# Side-chain swaps in an antibody Fv against a HicB-like antitoxin

A helical tyrosine, with acidic residues on one side and a hydrophobic stretch on the other, is the most distinctive residue of this site. The target is a HicB-like antitoxin domain-containing protein from Lachnospiraceae, possibly just one domain of it.

Target sequence: MTYYYPAVIRKKEDGYRVDVIDLEDCYGEGKTKEEALEDARYAGVNWLLVESEESMDFPRQTHLDDIVLGEGEEKTMLAFLMPKEGWDE

Starting Fv: VH: QVQLVQSGAEVKKPGASVKVSCKVSGYTDTPYAIHWVRQAPGKGLEWMGGFFTRRGKAIYAQKFQGRVTMTEDTSTDTAYMELSSLRSEDTAVYYCATDNPGTGALFAFDPWGRGTLVTVSS VL: QSALTQPPSASGSPGQSVTISCTGTSSFDIDSPYLSWYQQHPGKAPKLMIYEASKRPSGVPDRFSGSKSGNTASLTVSGLQAEDEADYYCSSLGFGPDLYVFGTGTKVTVL

The two are predicted to dock like this:
């Protein structure tokens, strides 16, 4: 099952930070943009896995067009590949 | 290099509790989770649960639900696993492990602690 | 019982190849990118050999390779050496009673 959430890419002094804005305190960091995006993808899957222990009622995704960027910021949609449900019953 | 330094071996009686520590040493990014895996003598690896440090929550394997508590002290970078109501079949080596910061992959455990032997005998 | 089944043992002579299977049950789909393989020598902690089904961490020789087809993953050790004698475990994230599981383990003997 794949879930999609928007993220904001922010340049930092020593690299990049990517915030998954609809998931509370969910972010990735890295020296390159690509590393920060990868870290954010793993952080997002981790976030959703923990949340799924309580409820599958995940946060509503913000539409990309509704995201207001600061100077030098970028936005993108991230895909979060969740494991298939393992129950046979 | 990141290292996970575990507390020393323990000998316990049935019905007691044990609390094993796992200190993160070295320079690292915050891991996604710190996991606990045990291995009884001559047996396979058994995932007990993980403390998901970025979420501040633990997820436990069903077998241990109600007997195990996993926590972290961020001021000392130390994770803890406490197992209560010990039985002889809880005799095992208890490992902590974390997601590999170099790979960034979830549930790809590297590094591992060296293990803590817990012996439960009457 | 583990949701991931491995053969209890496998063996080969030096220089040969050994392939270890890891098969999920009907209620456990290992189609996930969260499949890993670990090597464990006696008295030592496990070592990550393969992650994301087929990727090698830095420092793991390329004679260790992983693959997956359907609900079966495979670890192949080519150019078998004496130090490859160890226990090998697959592992996977999945949905079931437990979030994460290890396979039943395979003892590899170098003849």

Every structure and every effect on binding here is a computed prediction, not a measurement. Numbering runs sequentially along each chain, without an antibody numbering scheme. Each variant is built on and compared with the incumbent, the best design so far, and its swaps carry forward only if it wins.

## Heavy-chain Ile59Thr, light-chain Ser26Arg

With heavy-chain Ile59Thr and light-chain Ser26Arg, predicted affinity worsens. Ile59 in CDR-H2 rests against target Val50 and Glu53, whereas the smaller, more polar threonine keeps only Glu53. Ser26 in CDR-L1 grazes target Asp88, but arginine finds no lasting partner. The binder also shifts, so the lost hydrophobic contact is only one possible cause.

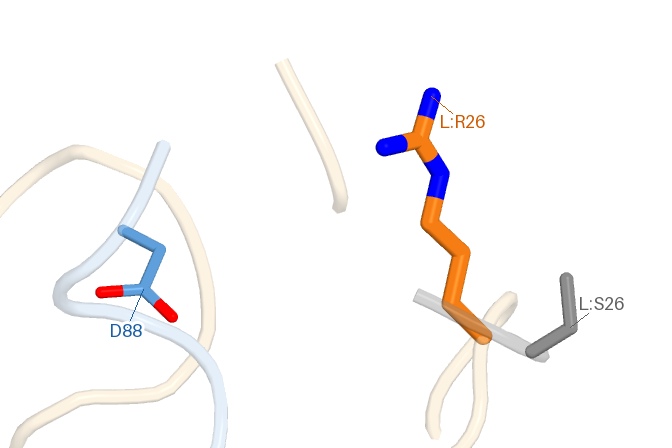
Light-chain Ser26Arg near target Asp88, with the old side chain gray, the new one orange and the target blue. Throughout, dashed lines are the polar contacts of just the one model drawn; some don't hold up in repeat predictions, and the text doesn't count them.

## Heavy-chain Arg55Gly, light-chain Ser27Gly

The outcome of heavy-chain Arg55Gly with light-chain Ser27Gly is a predicted loss of binding. Arg55 in CDR-H2 lies across target Trp47 and Val50, hydrogen-bonds to the Trp47 backbone and forms a salt bridge with Glu51. Ser27 only brushes the target's Gly86 to Asp88 stretch. The variant cannot be placed reliably, but removing the arginine side chain seems the likelier cost.

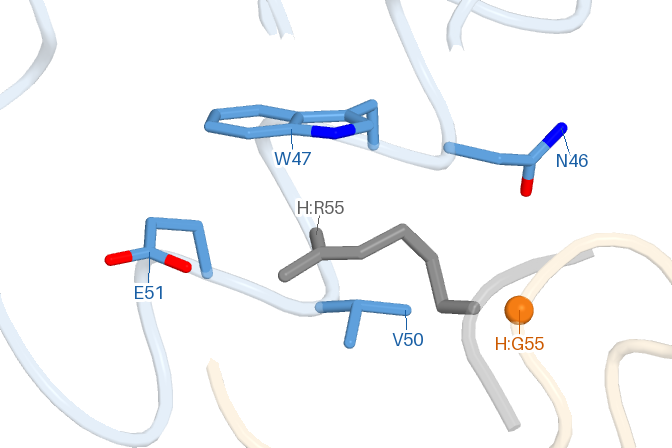
Heavy-chain Arg55Gly with target Asn46, Trp47, Val50 and Glu51.

## Heavy-chain Phe52Val and Ala105Trp

If you make heavy-chain Phe52Val and Ala105Trp, predicted binding goes down sharply. Phe52 in CDR-H2 covers target Asn46 and Val50, while Ala105 in CDR-H3 just reaches target Tyr42. Valine may leave a gap and tryptophan may crowd the helix, though the modelled complex is too uncertain to show either.

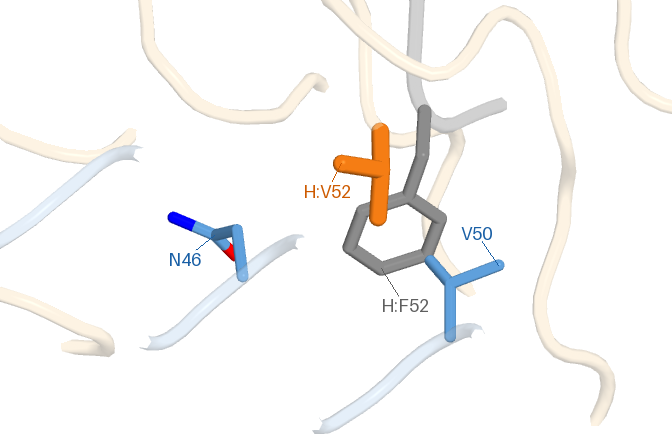
Heavy-chain Phe52Val with target Asn46 and Val50.

## Light-chain Asp31Trp and Leu93Tyr

For the light-chain Asp31Trp and Leu93Tyr variant, the interface is predicted to bind worse. Trp31 in CDR-L1 spreads over target Met82, Pro83 and Lys84 but gives up the aspartate's salt bridge to Lys84. Tyr93 in CDR-L3 meets target Leu49 and Pro83, as leucine does. The binder moves, and light-chain Phe95 loses target Pro83 and Glu85, suggesting that the added bulk fits poorly.

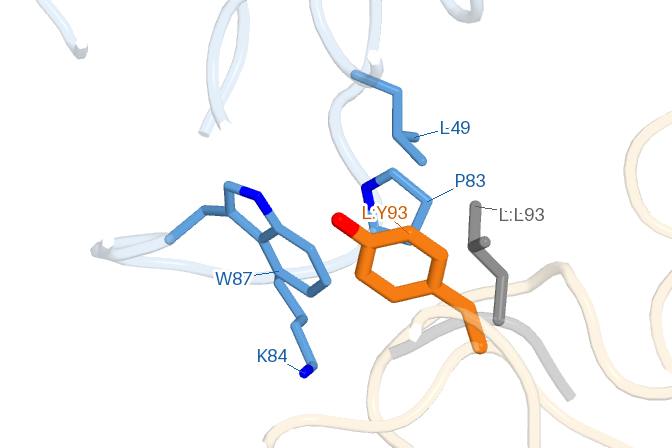
Light-chain Leu93Tyr with target Leu49, Pro83, Lys84 and Trp87.

## Heavy-chain Tyr32Ile and Arg55Asn

Heavy-chain Tyr32Ile plus Arg55Asn against this target: unfavorable, as computed. Tyr32 in CDR-H1 nestles against target Asp39, Tyr42 and Ala43 and hydrogen-bonds to Asp39, while isoleucine holds no steady contact. Asn55 keeps target Val50 but loses Trp47 and the Glu51 salt bridge. Either shortened side chain could account for the drop.

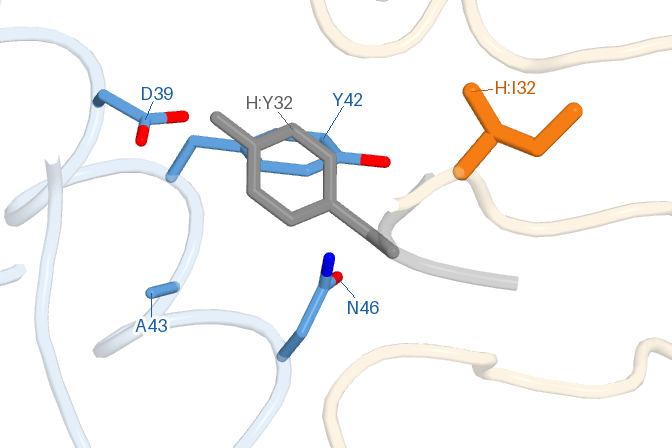
Heavy-chain Tyr32Ile with target Asp39, Tyr42, Ala43 and Asn46.

## Heavy-chain Tyr32Phe and Lys57Ile

The binder is modified through heavy-chain Tyr32Phe and Lys57Ile, and its expected affinity falls. Phenylalanine keeps the ring but lacks a hydroxyl to offer target Asp39. Lys57 in CDR-H2 leans on target Val50, and isoleucine removes its positive charge beside an acidic helix. Both losses plausibly matter, but there is no dependable structure to check them against.

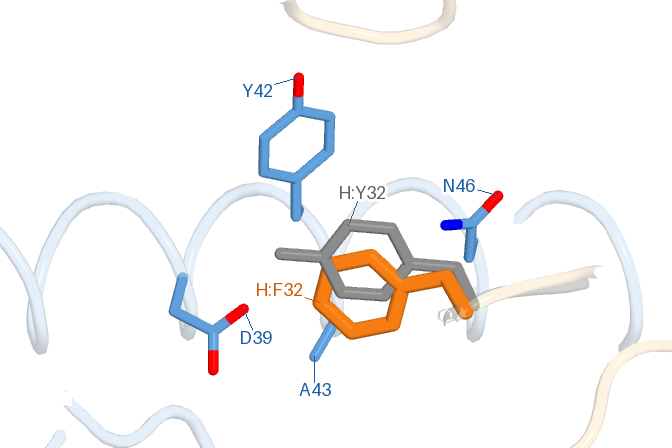
Heavy-chain Tyr32Phe with target Asp39, Tyr42, Ala43 and Asn46.

## Heavy-chain Phe52Gln, light-chain Phe95Tyr

With heavy-chain Phe52Gln and light-chain Phe95Tyr, predicted affinity worsens greatly. Phe52 covers target Val50, and Phe95 in CDR-L3 sits among target Leu49, Pro83, Lys84 and Glu85. Both swaps add polarity where a nonpolar ring may be preferred, although how this variant docks is unresolved.

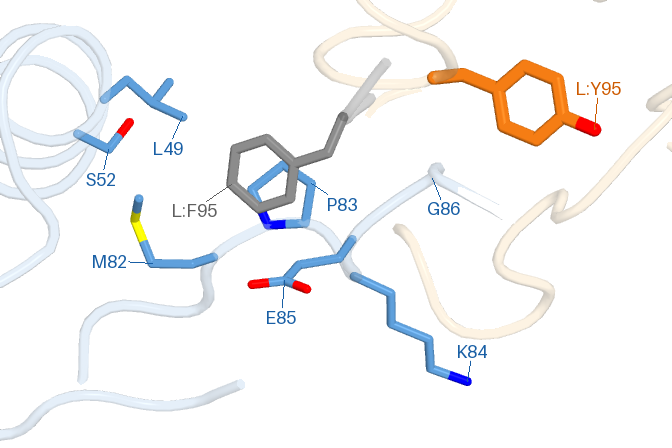
Light-chain Phe95Tyr, laid onto the earlier design's pose, with target residues including Leu49, Pro83, Lys84 and Glu85.

## Heavy-chain Arg55Ile, light-chain Gly96Phe

The outcome of heavy-chain Arg55Ile with light-chain Gly96Phe is a large predicted loss of binding. Isoleucine cannot reproduce arginine's polar bonds to target Trp47 and Glu51. Gly96 has no stable target contact, but a ring there might crowd or reshape CDR-L3. No trustworthy arrangement emerges to separate these possibilities.

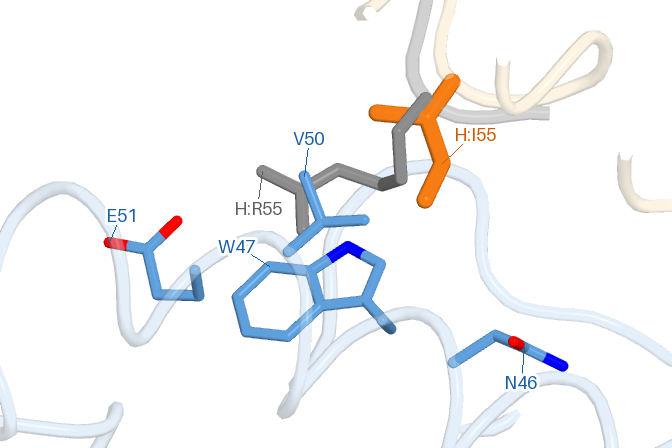
Heavy-chain Arg55Ile with target Asn46, Trp47, Val50 and Glu51.

## Heavy-chain Asp29Phe, light-chain Tyr34Phe

If you make heavy-chain Asp29Phe and light-chain Tyr34Phe, predicted binding goes up. In CDR-H1, an aspartate without a steady partner becomes a ring resting on target Gly30, which may also ease repulsion from this acidic region. In CDR-L1, Phe34 gives up target Val45 and a hydrogen bond to the Leu81 backbone, and lies along the nonpolar Leu81, Met82 and Pro83. Either could supply the gain, and both enter the incumbent.

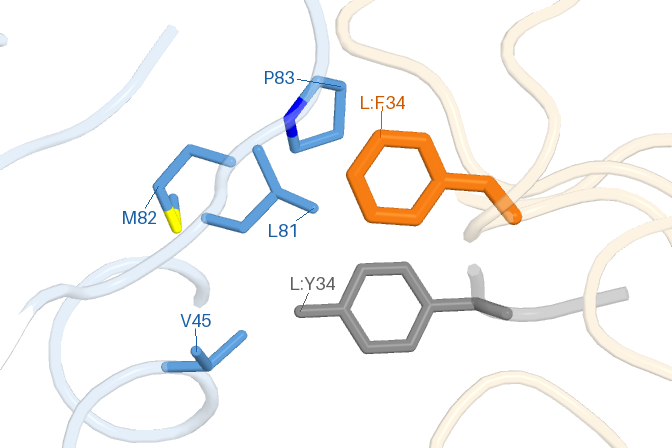
Light-chain Tyr34Phe with target Val45, Leu81, Met82 and Pro83.

## Light-chain Phe28Leu and Gly96Tyr

For the light-chain Phe28Leu and Gly96Tyr variant, the interface is predicted to bind far worse. Neither original residue holds the target steadily, and the new complex is uncertain, so contacts do not explain this. The shape of CDR-L1 or CDR-L3 may be disturbed.

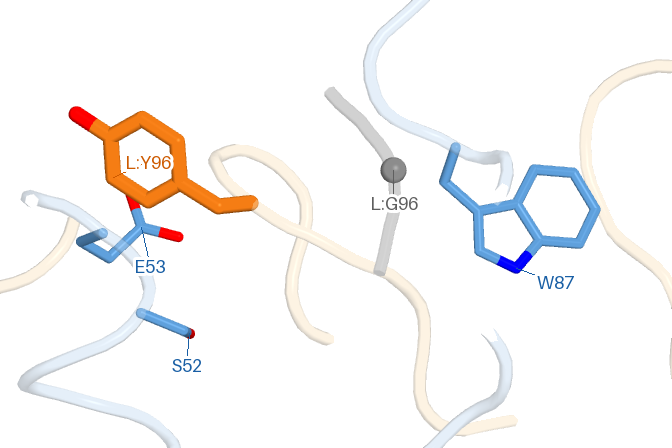
Light-chain Gly96Tyr, laid onto the earlier design's pose, with target Ser52, Glu53 and Trp87.

## Heavy-chain Arg54Met, light-chain Phe34Met

Heavy-chain Arg54Met plus light-chain Phe34Met against this target: strongly unfavorable, as computed. Arg54 in CDR-H2 hydrogen-bonds to the target's Tyr27 backbone and pairs with Asp39. Methionine touches target Asp25 through Tyr27, Ala43 and Trp47, but makes neither polar bond. Met34 retains only target Pro83, and the binder shifts. The wider packing apparently cannot offset these losses.

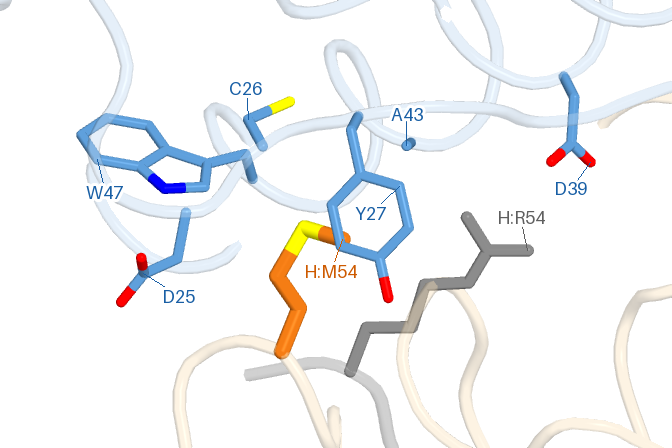
Heavy-chain Arg54Met with target Asp25, Cys26, Tyr27, Asp39, Ala43 and Trp47.

## Heavy-chain Tyr32Ile, light-chain Phe95Ile

The binder is modified through heavy-chain Tyr32Ile and light-chain Phe95Ile, and its expected affinity falls. Ile32 keeps only target Asn46, losing Asp39, Tyr42 and Ala43. Ile95 retains target Pro83 and gains a backbone-to-backbone hydrogen bond with Trp87, but releases Leu49, Ser52 and Met82. Isoleucine seems unable to span the surface either ring covers.

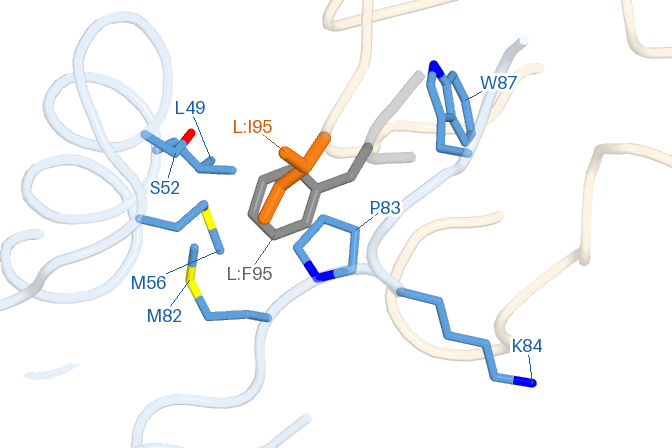
Light-chain Phe95Ile with target residues including Leu49, Ser52, Met82, Pro83 and Trp87.

## Heavy-chain Pro101Arg, light-chain Gly96Asn

With heavy-chain Pro101Arg and light-chain Gly96Asn, predicted affinity improves. Pro101 in CDR-H3 only skims target Tyr42, whereas arginine forms salt bridges with target Glu29 and Asp39. Heavy-chain Arg54 loses its own bridge to Asp39 and settles against target Tyr27. Asn96 has no consistent target contact, so charge pairing is the likelier explanation, though it is not tested alone. Both swaps join the incumbent.

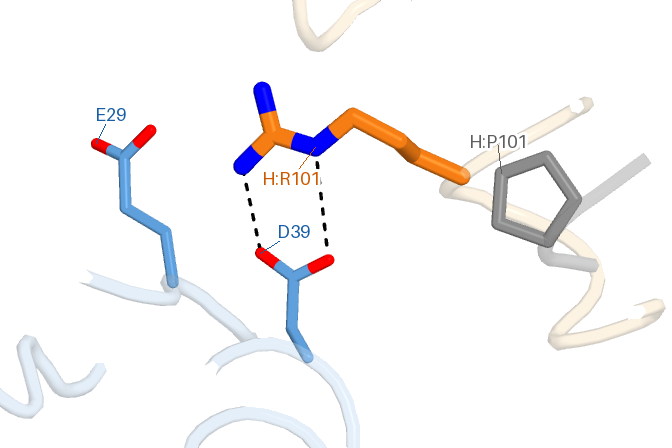
Heavy-chain Pro101Arg with target Glu29 and Asp39.

## Heavy-chain Arg54Leu, light-chain Asn96Gln

The outcome of heavy-chain Arg54Leu with light-chain Asn96Gln is a predicted loss of binding. Leu54 hardly reaches target Tyr27 and loses the hydrogen bond to its backbone. The longer Gln96 gains hydrogen bonds to target Ser52 and the Leu49 backbone, but neighboring light-chain Phe95 comes off Leu49. The new bonds appear not to repay what is lost.

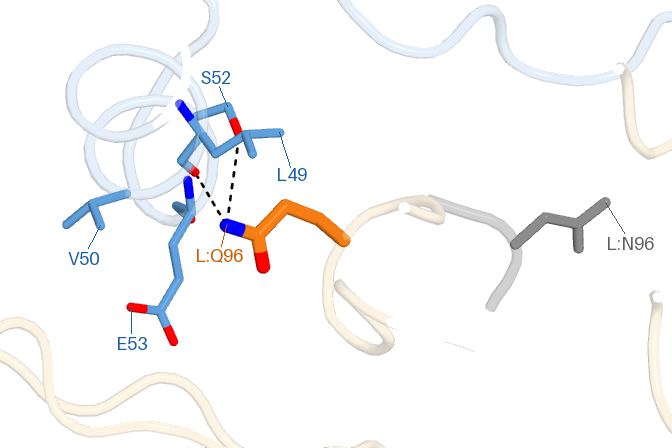
Light-chain Asn96Gln, with the old binder laid onto the new pose, beside target Leu49, Val50, Ser52 and Glu53.

## Heavy-chain Ile59Thr and Phe107Leu

If you make heavy-chain Ile59Thr and Phe107Leu, predicted binding goes down. Thr59 again loses target Val50, while Leu107 in CDR-H3 keeps the ring's partners, target Tyr42 and Val45. Packing also thins around heavy-chain Tyr32 and Phe52. The recurrence points toward Ile59Thr, without isolating it.

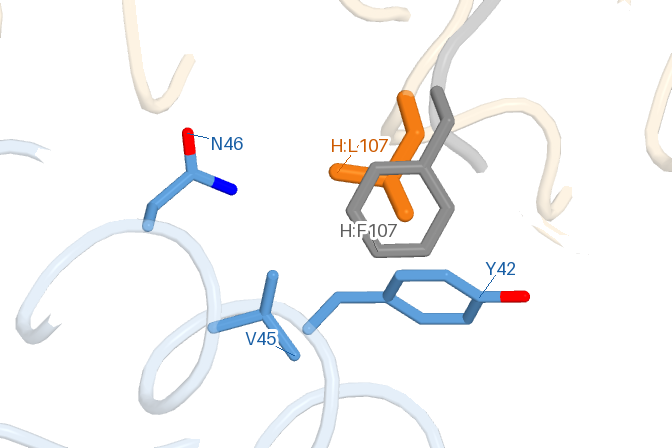
Heavy-chain Phe107Leu with target Tyr42, Val45 and Asn46.

## Heavy-chain Ala33Val and Leu106Tyr

For the heavy-chain Ala33Val and Leu106Tyr variant, the interface is predicted to bind far better. In the incumbent, Leu106 of CDR-H3 contacts only target Tyr42. Tyrosine keeps that contact, extends to Glu38 and Asp39, and hydrogen-bonds to Asp39, so a polar-tipped ring seems well suited to this acidic patch.

Val33 in CDR-H1 lightly touches target Tyr42 and Asn46, where alanine has no steady contact, and heavy-chain Asp99 gains a hydrogen bond to Tyr42. The credit cannot be divided, and both swaps are kept.

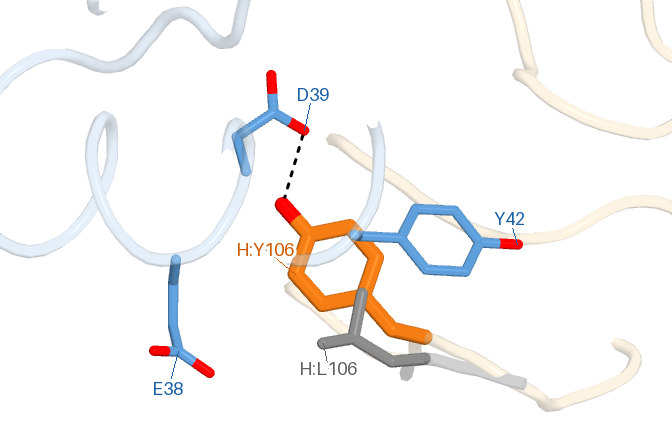
Heavy-chain Leu106Tyr with target Glu38, Asp39 and Tyr42.

## Heavy-chain Arg101Ser, light-chain Phe95Tyr

Heavy-chain Arg101Ser plus light-chain Phe95Tyr against this target: unfavorable, as computed. Serine forfeits the salt bridges to target Glu29 and Asp39. Phe95 by now rests on target Glu85 and Gly86, and tyrosine does likewise. The missing charge is the natural suspect, but light-chain contacts with target Met82 and Lys84 also slip, and Phe95Tyr features in an earlier loss.

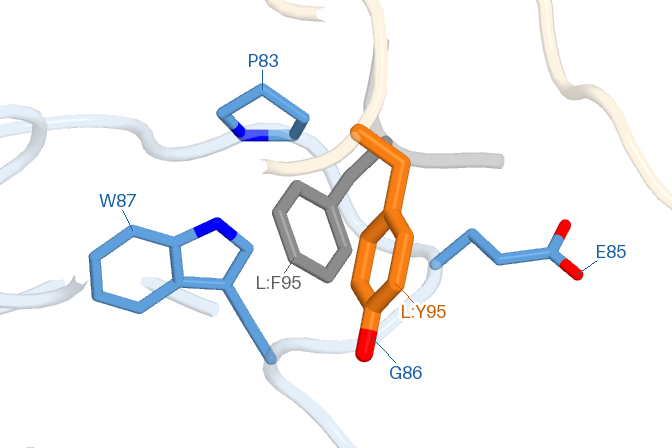
Light-chain Phe95Tyr with target Pro83, Glu85, Gly86 and Trp87.

## The resulting design

The best design is the Ala33Val and Leu106Tyr variant, which also carries heavy-chain Asp29Phe and Pro101Arg and light-chain Tyr34Phe and Gly96Asn. It is predicted to bind far better than the start, with a confidently modelled interface.

Final Fv: VH: QVQLVQSGAEVKKPGASVKVSCKVSGYTFTPYVIHWVRQAPGKGLEWMGGFFTRRGKAIYAQKFQGRVTMTEDTSTDTAYMELSSLRSEDTAVYYCATDNRGTGAYFAFDPWGRGTLVTVSS VL: QSALTQPPSASGSPGQSVTISCTGTSSFDIDSPFLSWYQQHPGKAPKLMIYEASKRPSGVPDRFSGSKSGNTASLTVSGLQAEDEADYYCSSLGFNPDLYVFGTGTKVTVL

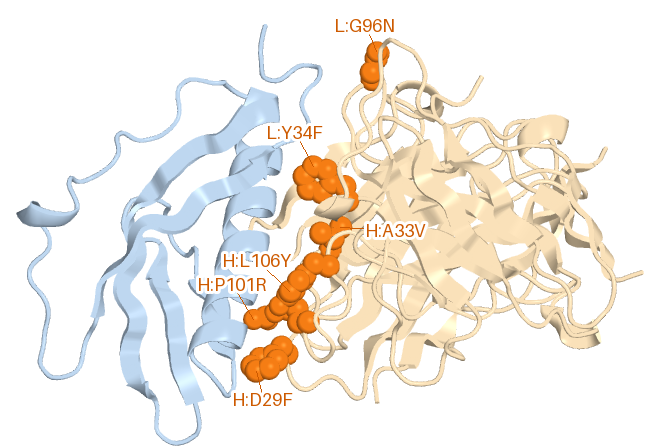
The whole final complex, with the target pale blue, the binder pale orange and side chains that differ from the start as orange spheres.

## What this target wants from a binder

Because the swaps come in pairs, preferences at single positions are inferences. Around target Tyr42 and the acidic Glu29, Glu38 and Asp39, the predictions favor hydrogen-bonding rings and positive charge: heavy-chain Tyr32, Tyr106 and Arg101, supported by Asp99, Phe107 and Phe29.

They also favor heavy-chain Arg54 at the target's Tyr27 backbone and Arg55 at its Trp47 and Glu51, with hydrophobic heavy-chain Phe52 and Ile59 over target Val50. On the light chain, nonpolar Phe34, Leu93 and Phe95 suit the surface formed by target Leu49 and Leu81 through Gly86.

The predictions disfavor variants that neutralize those arginines, replace heavy-chain Tyr32 or light-chain Phe95, or shrink the cover on target Val50. The same goes for a ring at light-chain position 96, or added bulk at light-chain 31 and 93 together. Above all, they argue against trading a salt bridge merely for more packing.